The target is protein E6, from Papillomaviridae.

Target sequence: MYLTEQIMDRPKPRTVKELADTLVIPLIDLLIPCKFCNRFLSYFELLNFDHKCLQLIWTEEDLVYGLCSSCAYASAQLEFTHFFQFAVVGKDIETVEGTAIGNICIRCRYCFKLLDLVEKLATCYKFEQFYKVRNSWKGLCRHCGSVE

Starting minibinder sequence: QEEDDAELLFQLLGEEPSDDPEEEELFRKHLRRLFRKMARERRRDDEDPEELRRKLQKLYYRFFFGRRAQ

Here is the predicted structure of the unmutated complex.
């Protein structure tokens, strides 16, 4: 049995926090499978889902899915390996895009986290690179940068 | 029905496909192969996807309606 028509008529939650709040359950009890491998997201994957600025997807059958770290890493590496175009050093990205770096969406090349302004500026201050990959800009989030 | 893995990934990321149709088709082919491989490996180690879907439906129904399963 699907959810009722009343629930289907409401905007469906796109964040983990919003879903947990709607269901009135703690985050640790939330069961969200990865769309691509069907493993339940771990507690840390749930915490980081919204931090990465990812969005939940819903099927026509009112089932919810997210993205696990393994599938995110695998698809990010596939995209980078096969579709890398060029790199620019720090602030040169502003020249390429014709806008301030705060207005440029940049995701981590390893985990897909959307870089916050501090991460973008740190890349610039360290004279590190941003990468144009397929249809997006990639960089290095603070977590993945600390492991490299 | 048949789902487009690339479209689903773009929805998860809040992204749009590029305007290069040959590049996007190549990306779709590579991504499909990747995720089919990952799903096969996961299926051997985890619960049946249909059973997982049923668990989620029961969970959401219970909490949305505030009723106990009897």
């Amino acid at each position: 049995m699907y959810l009722t028509e009343q629930i289907m008529d409401r905007p469906k939650p796109r964040t983990v926090k919003e879903l947990a709040d709607t269901l009135v359950i703690p985050l640790i009890d939330l069961l969200i499978p990865c769309k691509f491998c069907n493993r339940f997201l771990s507690y840390f994957e749930l915490l980081n889902f919204d931090h990465k600025c990812l969005q939940l997807i819903w099927t026509e059958e009112d089932l919810v899915y997210g993205l696990c770290s393994s599938c995110a890493y695998a698809s990010a590496q596939l995209e980078f390996t096969h579709f890398f175009q060029f790199a620019v050093v720090g602030k040169d990205i502003e020249t390429v895009e014709g806008t301030a770096i705060g207005n440029i969406c940049i995701r981590c090349r390893y985990c897909f986290k959307l870089l916050d302004l501090v991460e973008k500026l740190a890349t610039c201050y360290k004279f590190e690179q941003f990468y144009k990959v397929r249809n997006s800009w990639k960089g290095l989030c603070r977590h993945c940068g600390s492991v490299e | 029905q048949e789902e487009d893995d690339a479209e689903l990934l773009f929805q998860l990321l809040g992204e749009e496909p590029s305007d290069d149709p040959e590049e996007e088709e190549l990306f779709r082919k590579h991504l499909r192969r990747l995720f089919r491989k990952m799903a096969r490996e996961r299926r051997r180690d985890d619960e049946d996807p249909e059973e997982l879907r049923r668990k989620l439906q029961k969970l959401y129904y219970r909490f949305f309606f505030g009723r106990r399963a009897q």

All structures and binding effects described here were predicted by computation, and none was measured.

## Step 1: R53V

Arg53, in the binder's third helix, only grazed the target's Leu63. Swapping it for valine was predicted to be tolerated. Val53 rested against the target's Pro33 and Phe40, a natural setting for a small hydrophobic side chain. Contacts elsewhere were both gained and lost, which may have evened things out. The starting sequence remained the working design.

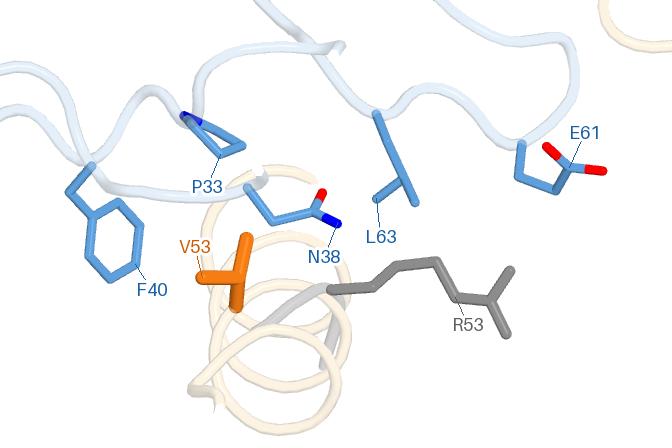
R53V beside target residues Pro33, Asn38, Phe40, Glu61 and Leu63, with the old side chain in gray, the new one in orange and the target's residues in blue. In every panel, a dashed line is a polar contact in that particular model; only those that persist from model to model count as bonds in the text.

## Step 2: F27W

Phe27, in the binder's second helix, lay against the target's Leu78, Glu79, Phe83 and Arg134. With tryptophan in its place, the modelled interaction was about as strong as before. Trp27 touched the same residues, suggesting that this patch had room for a larger aromatic ring but little extra to offer it. Phenylalanine stayed.

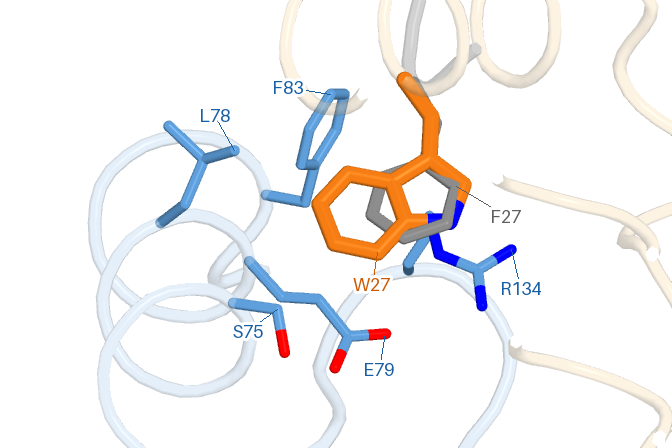
F27W with the target's Ser75, Leu78, Glu79, Phe83 and Arg134.

## Step 3: F63S

This swap put a small, polar serine in place of Phe63, which reached from the binder's third helix to the target's Leu23. The variant came out level in the prediction and was not kept. Ser63 had no stable contact, but the binder's Tyr61 now touched Leu23 and hydrogen-bonded to the target's backbone at Leu31, possibly making up for the missing ring.

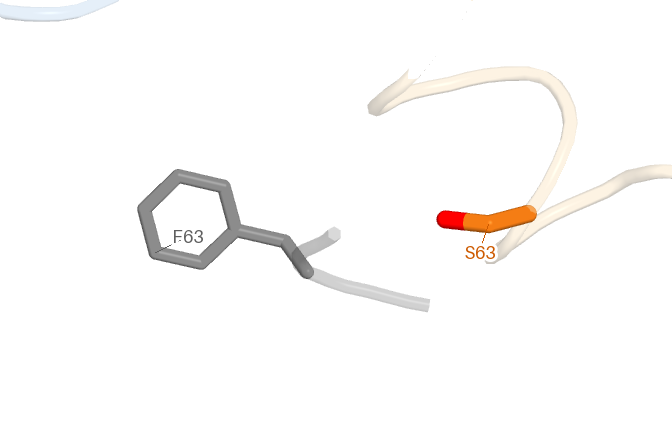
F63S, with the old binder laid onto the new pose and no target residue near enough to draw.

## Step 4: L59W

Leu59, in the binder's third helix, had no lasting contact with the target. Replacing it with tryptophan made no appreciable difference to predicted binding. Trp59 found no steady partner either, so its extra surface probably went unused. The working design was unchanged.

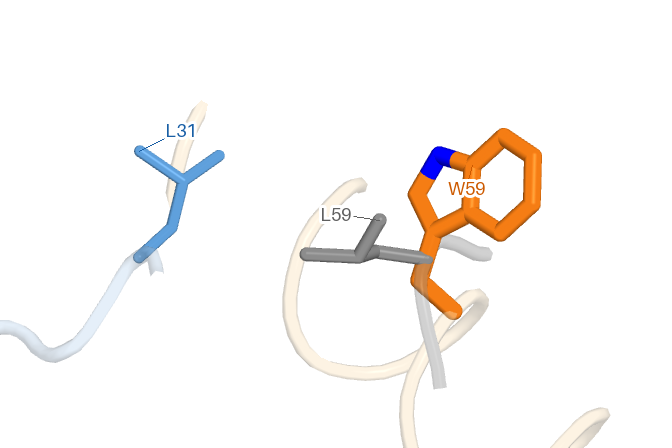
L59W shown with the target's Leu31.

## Step 5: L12M

Leu12, in the binder's first helix, nestled among the target's Phe36, Phe49, Ile57, Gly66 and Leu67, and shared a backbone-to-backbone hydrogen bond with its Gln55. A swap to methionine was predicted to be tolerated but brought no advantage, so leucine stayed. Met12 preserved the hydrogen bond and all of those neighbors except Phe49. A flexible, nonpolar chain of similar size seemed able to do much the same job in this hydrophobic pocket.

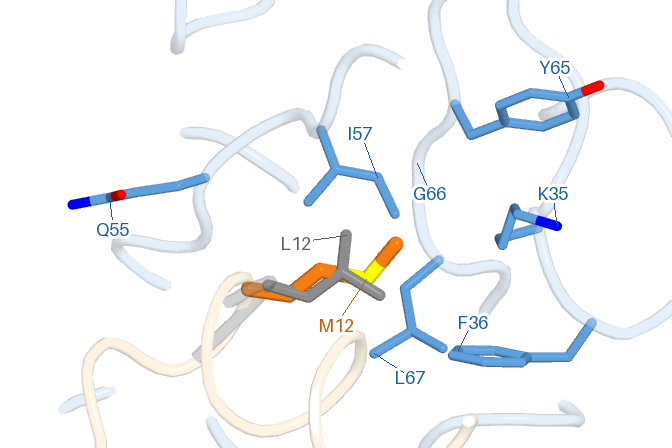
L12M among target residues including Phe36, Gln55, Ile57, Gly66 and Leu67.

## Step 6: L31F

The binder's Leu31, in the second helix, sat against the target's Ser75 and was swapped for phenylalanine. The variant came out far behind in the prediction and was discarded. It could not be placed reliably on the target, so its contacts could not be read. One plausible explanation is that a broad, rigid ring did not fit where the binder's helix passed close to the target's.

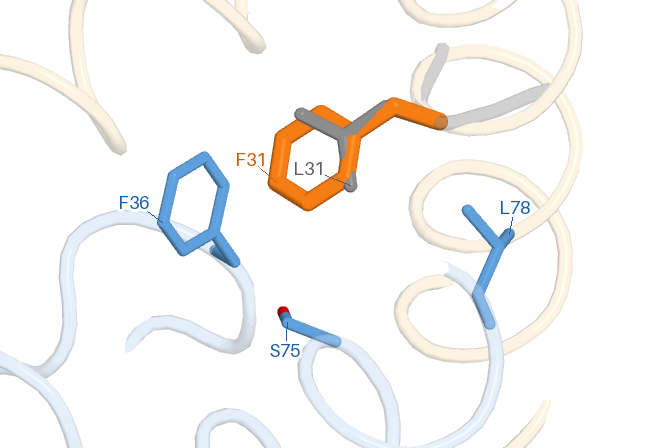
L31F with the target's Phe36, Ser75 and Leu78.

## Step 7: L8Y

Leu8, in the binder's first helix, touched the target's Lys35, Phe36 and Ile57. With tyrosine there, the modelled interaction got stronger, and L8Y became part of the working design.

Tyr8 kept the same partners. Its ring may have covered them better, since tyrosine can lie against both hydrophobic residues and the carbon stem of a lysine while leaving its hydroxyl in water. Elsewhere, the binder's Phe64 reached the target's Lys12, while its Phe35 and Met38 lost touch with the target's Ser75 and Ser70, respectively.

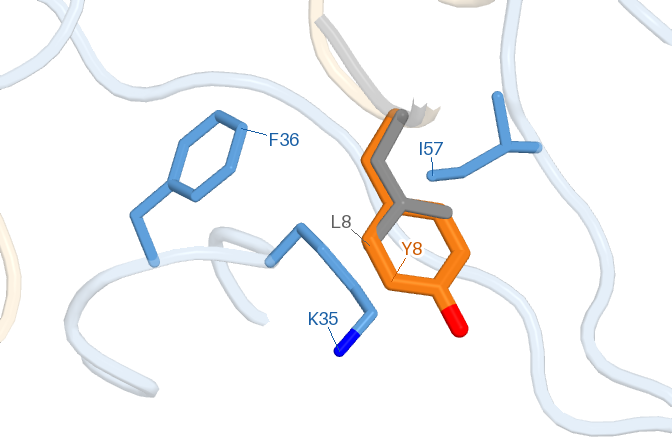
L8Y next to the target's Lys35, Phe36 and Ile57.

## Step 8: Q70M

Gln70, at the binder's C-terminal tip, made no steady contact with the target. Swapping it for methionine left predicted binding about equal to that of the new working design. Met70 was just as disengaged, which probably explains the result, although the binder's Phe64 and Phe65 rearranged their contacts around the target's Lys12, Leu19 and Leu23. The swap was dropped.

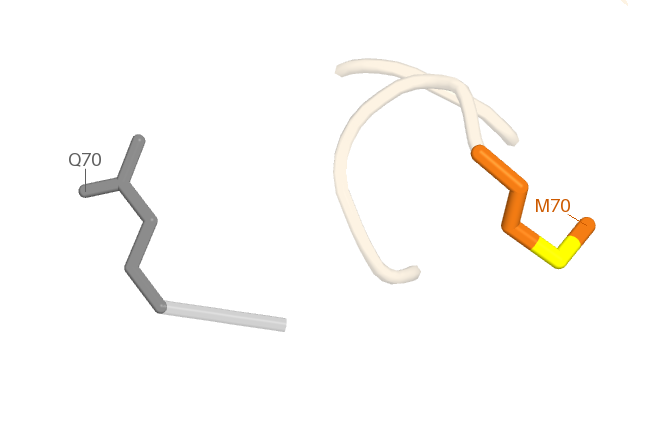
Q70M, with the old binder overlaid on the new pose and no target residue close enough to show.

## Step 9: F10Y

Phe10, in the binder's first helix, leaned on the target's Arg134. The swap to tyrosine, which adds only a hydroxyl, was predicted to be neutral and was not adopted. Tyr10 formed a hydrogen bond with Arg134 in place of the packing contact. Such a bond has to compete with water, so the trade may have been roughly even.

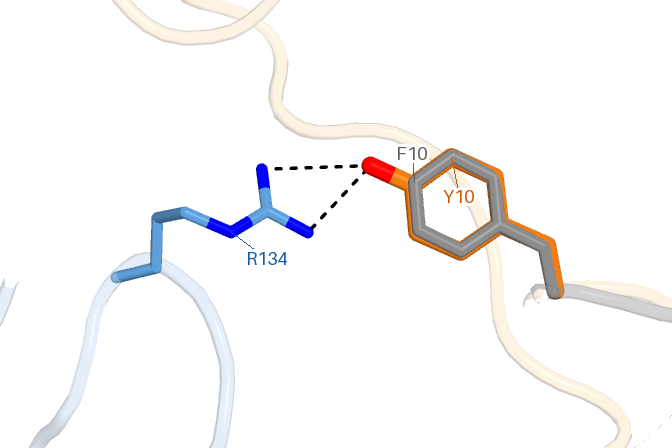
F10Y alongside the target's Arg134.

## Step 10: L12M with Tyr8 present

Methionine was tried again at binder position 12, where leucine now touched the target's Phe36, Ile57, Gly66 and Leu67 and held the backbone bond to Gln55. The prediction put the variant level with the working design, which stayed as it was. Met12 retained all of these contacts, supporting the idea that the pocket accepted either side chain, whether binder position 8 held leucine or tyrosine.

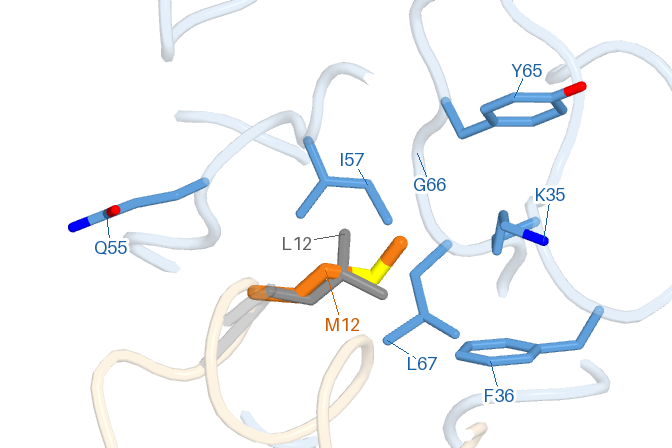
L12M with target residues including Lys35, Phe36, Gln55, Ile57 and Leu67.

## Step 11: F35R

Phe35, in the binder's second helix, contacted the target's Phe36 and Cys71. Exchanging it for a positively charged arginine was predicted to be tolerated, though not advantageous, so Phe35 stayed.

Arg35 still touched Phe36 but let go of Cys71. The binder's Tyr8, Leu9 and Leu12 all lost contact with Phe36, while the first helix picked up the target's Leu54, Trp58 and Thr59. Arginine can lie against an aromatic ring, and that ability, together with the new contacts, may have offset the losses.

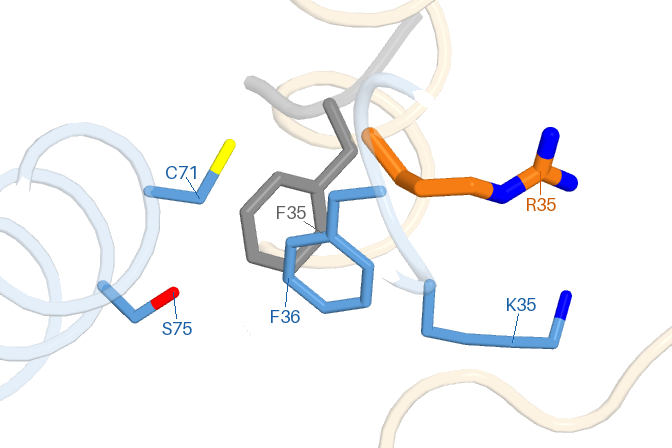
F35R with the target's Lys35, Phe36, Cys71 and Ser75.

## Step 12: F27K

This swap put lysine in place of the binder's Phe27, the ring resting on the target's Leu78, Glu79, Phe83 and Arg134. It was predicted to be severely damaging and was rejected. No trustworthy bound arrangement emerged. Since tryptophan had been tolerated here, the likely problem was the loss of a broad hydrophobic face, perhaps made worse by a positive charge near Arg134.

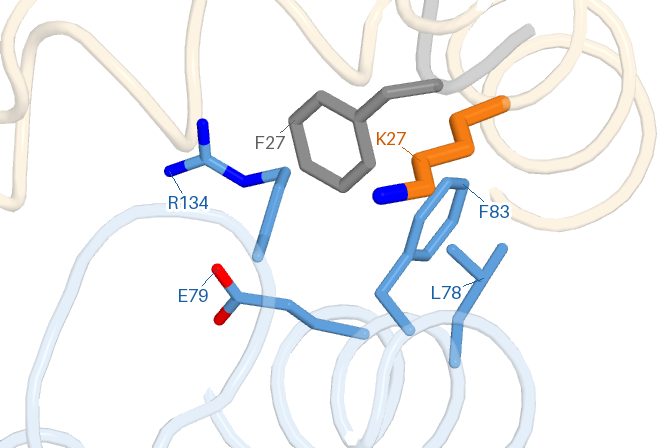
The F27K variant laid onto the earlier design's pose, with the target's Leu78, Glu79, Phe83 and Arg134.

## Step 13: R62K

Arg62, in the binder's third helix, made only glancing contact with the target's Leu23. Lysine, which carries the same charge, left the modelled interaction about as strong and was not carried forward. Lys62 had no consistent partner. The binder shifted, and its third helix traded some contacts for others, suggesting that this region could settle in several comparable ways.

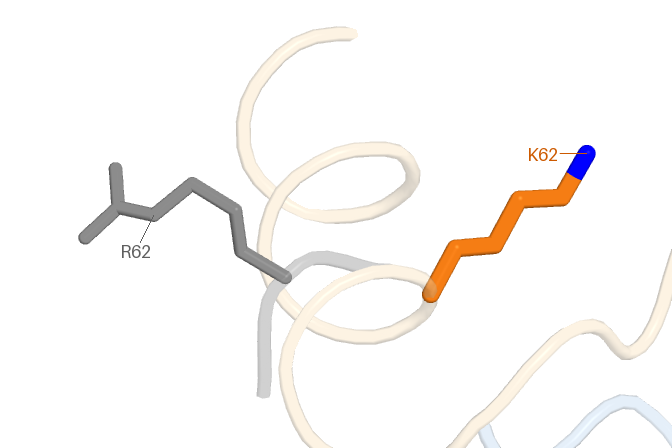
R62K, with the old binder superimposed on the new pose and no target residue within drawing range.

## Step 14: F64Y

In the working design, Phe64 of the third helix touched the target's Lys12 and Asp62. A tyrosine there came out neither ahead nor behind in the prediction, and phenylalanine was retained. The pose moved, with Tyr64 settling on the target's Leu23 as the binder's Phe63 left it. One ring may simply have stood in for another.

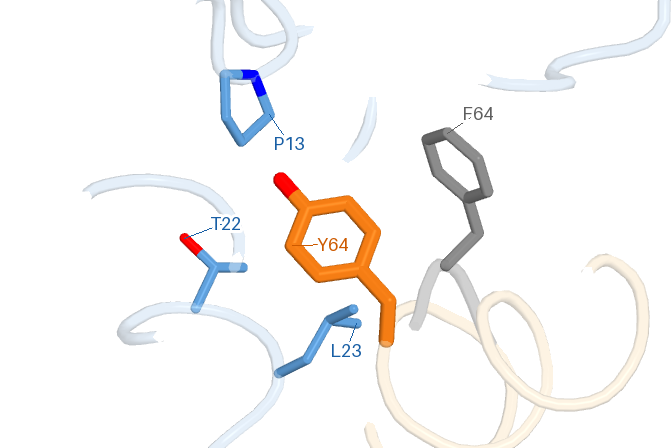
F64Y with the target's Pro13, Thr22 and Leu23, and the old binder laid onto the new pose.

## Step 15: L12I

Isoleucine replaced the binder's Leu12, which sat among the target's Phe36, Ile57, Gly66 and Leu67. The swap was predicted to be tolerated, without a gain that would change the working design. Ile12 exchanged the target's Gly66 for Leu54 and kept the backbone bond to Gln55, while the binder's pose shifted. As with methionine, the pocket appeared to accept a different shape of similar size and hydrophobicity.

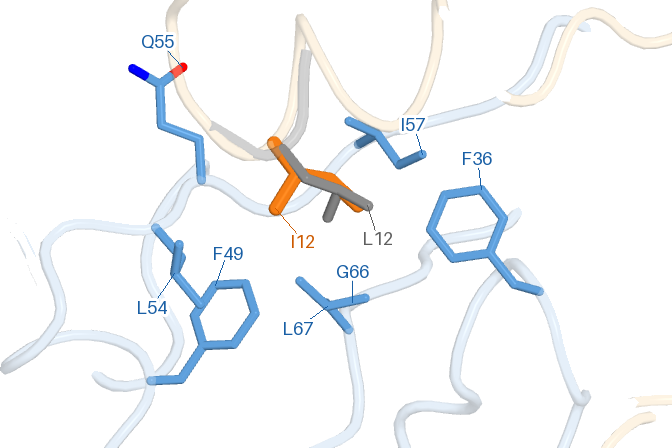
L12I among the target's Phe36, Phe49, Leu54, Gln55, Ile57, Gly66 and Leu67.

## Step 16: Q11E

Gln11, in the binder's first helix, rested on the target's Ile57. Swapping it for negatively charged glutamate left predicted binding essentially unchanged, and the swap was set aside. Glu11 held on to Ile57 and added a salt bridge to the target's Arg14. The pose also shifted, costing the binder's Tyr60 its hydrogen bond to the target's Leu31 backbone, so losses elsewhere may have cancelled any benefit.

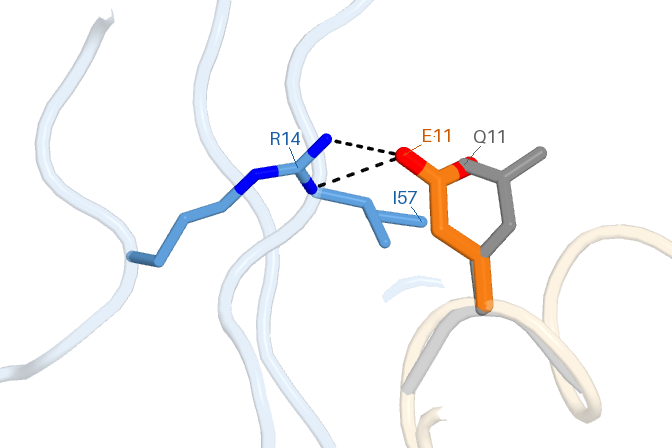
Q11E with the target's Arg14 and Ile57.

## Step 17: P49Q

Pro49, early in the binder's third helix, had no stable contact with the target. The variant with glutamine there came out ahead in the prediction and became the working design.

Gln49 made no steady contact either, so the effect was probably indirect. The binder's Arg53 gained a hydrogen bond to the target's Asn38 backbone and a contact with its Arg39, while the binder's Tyr60 bonded to the target's Asp29 backbone. Some packing against the target's Leu23, Cys71 and Ser75 was lost. Removing proline's backbone constraint may have let the helix settle more favorably.

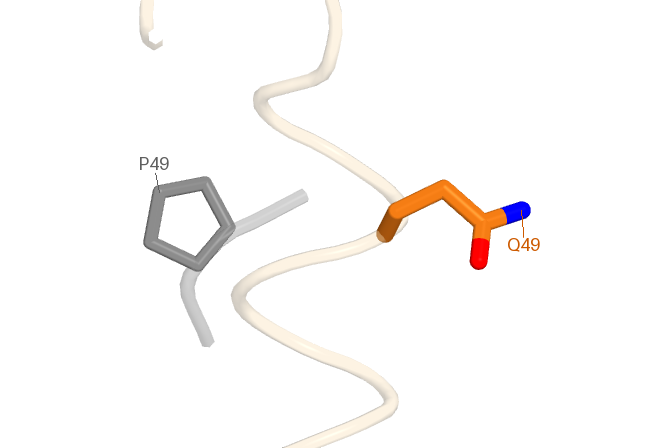
P49Q, with the old binder laid onto the new pose and no target residue near enough to appear.

## The final design

The best design overall carried L8Y and P49Q. It was predicted to bind more strongly than the starting sequence, and its interface was modelled with confidence.

Final sequence: QEEDDAEYLFQLLGEEPSDDPEEEELFRKHLRRLFRKMARERRRDDEDQEELRRKLQKLYYRFFFGRRAQ

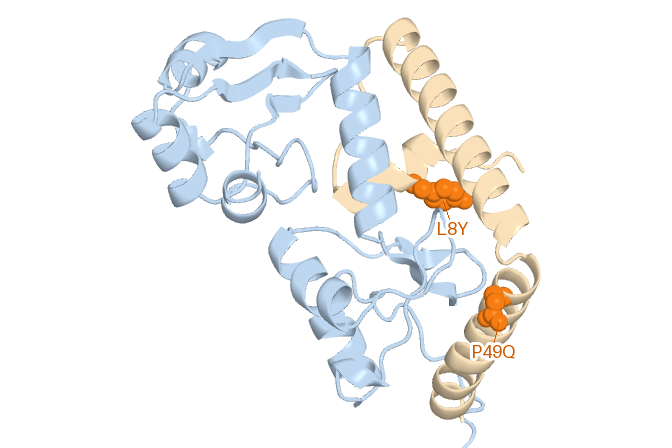
The whole final complex, with the target in pale blue, the binder in pale orange and the side chains changed by L8Y and P49Q as orange spheres.

## What this target wants from a binder

The predictions favor hydrophobic coverage of the target's Phe36, Ile57 and Leu67 by the binder's first helix. At binder position 8, tyrosine did better than leucine. At position 12, leucine, methionine and isoleucine served about equally, each keeping the backbone hydrogen bond to the target's Gln55. An added hydrogen bond at binder position 10 or salt bridge at position 11 brought no predicted gain.

The binder's third helix was forgiving, with the swaps at positions 53, 59, 62, 63 and 64 making little difference. Here the predictions favor glutamine over proline at position 49, possibly because it helps other residues reach the target's backbone.

The sharpest preferences lay in the second helix, although position 35 accepted arginine. The predictions favor an aromatic side chain at binder position 27, either phenylalanine or tryptophan, against the target's Leu78, Glu79, Phe83 and Arg134, and they favor keeping leucine at binder position 31. The swaps to avoid are lysine at 27 and the bulkier phenylalanine at 31, each of which was enough to weaken the modelled interaction greatly.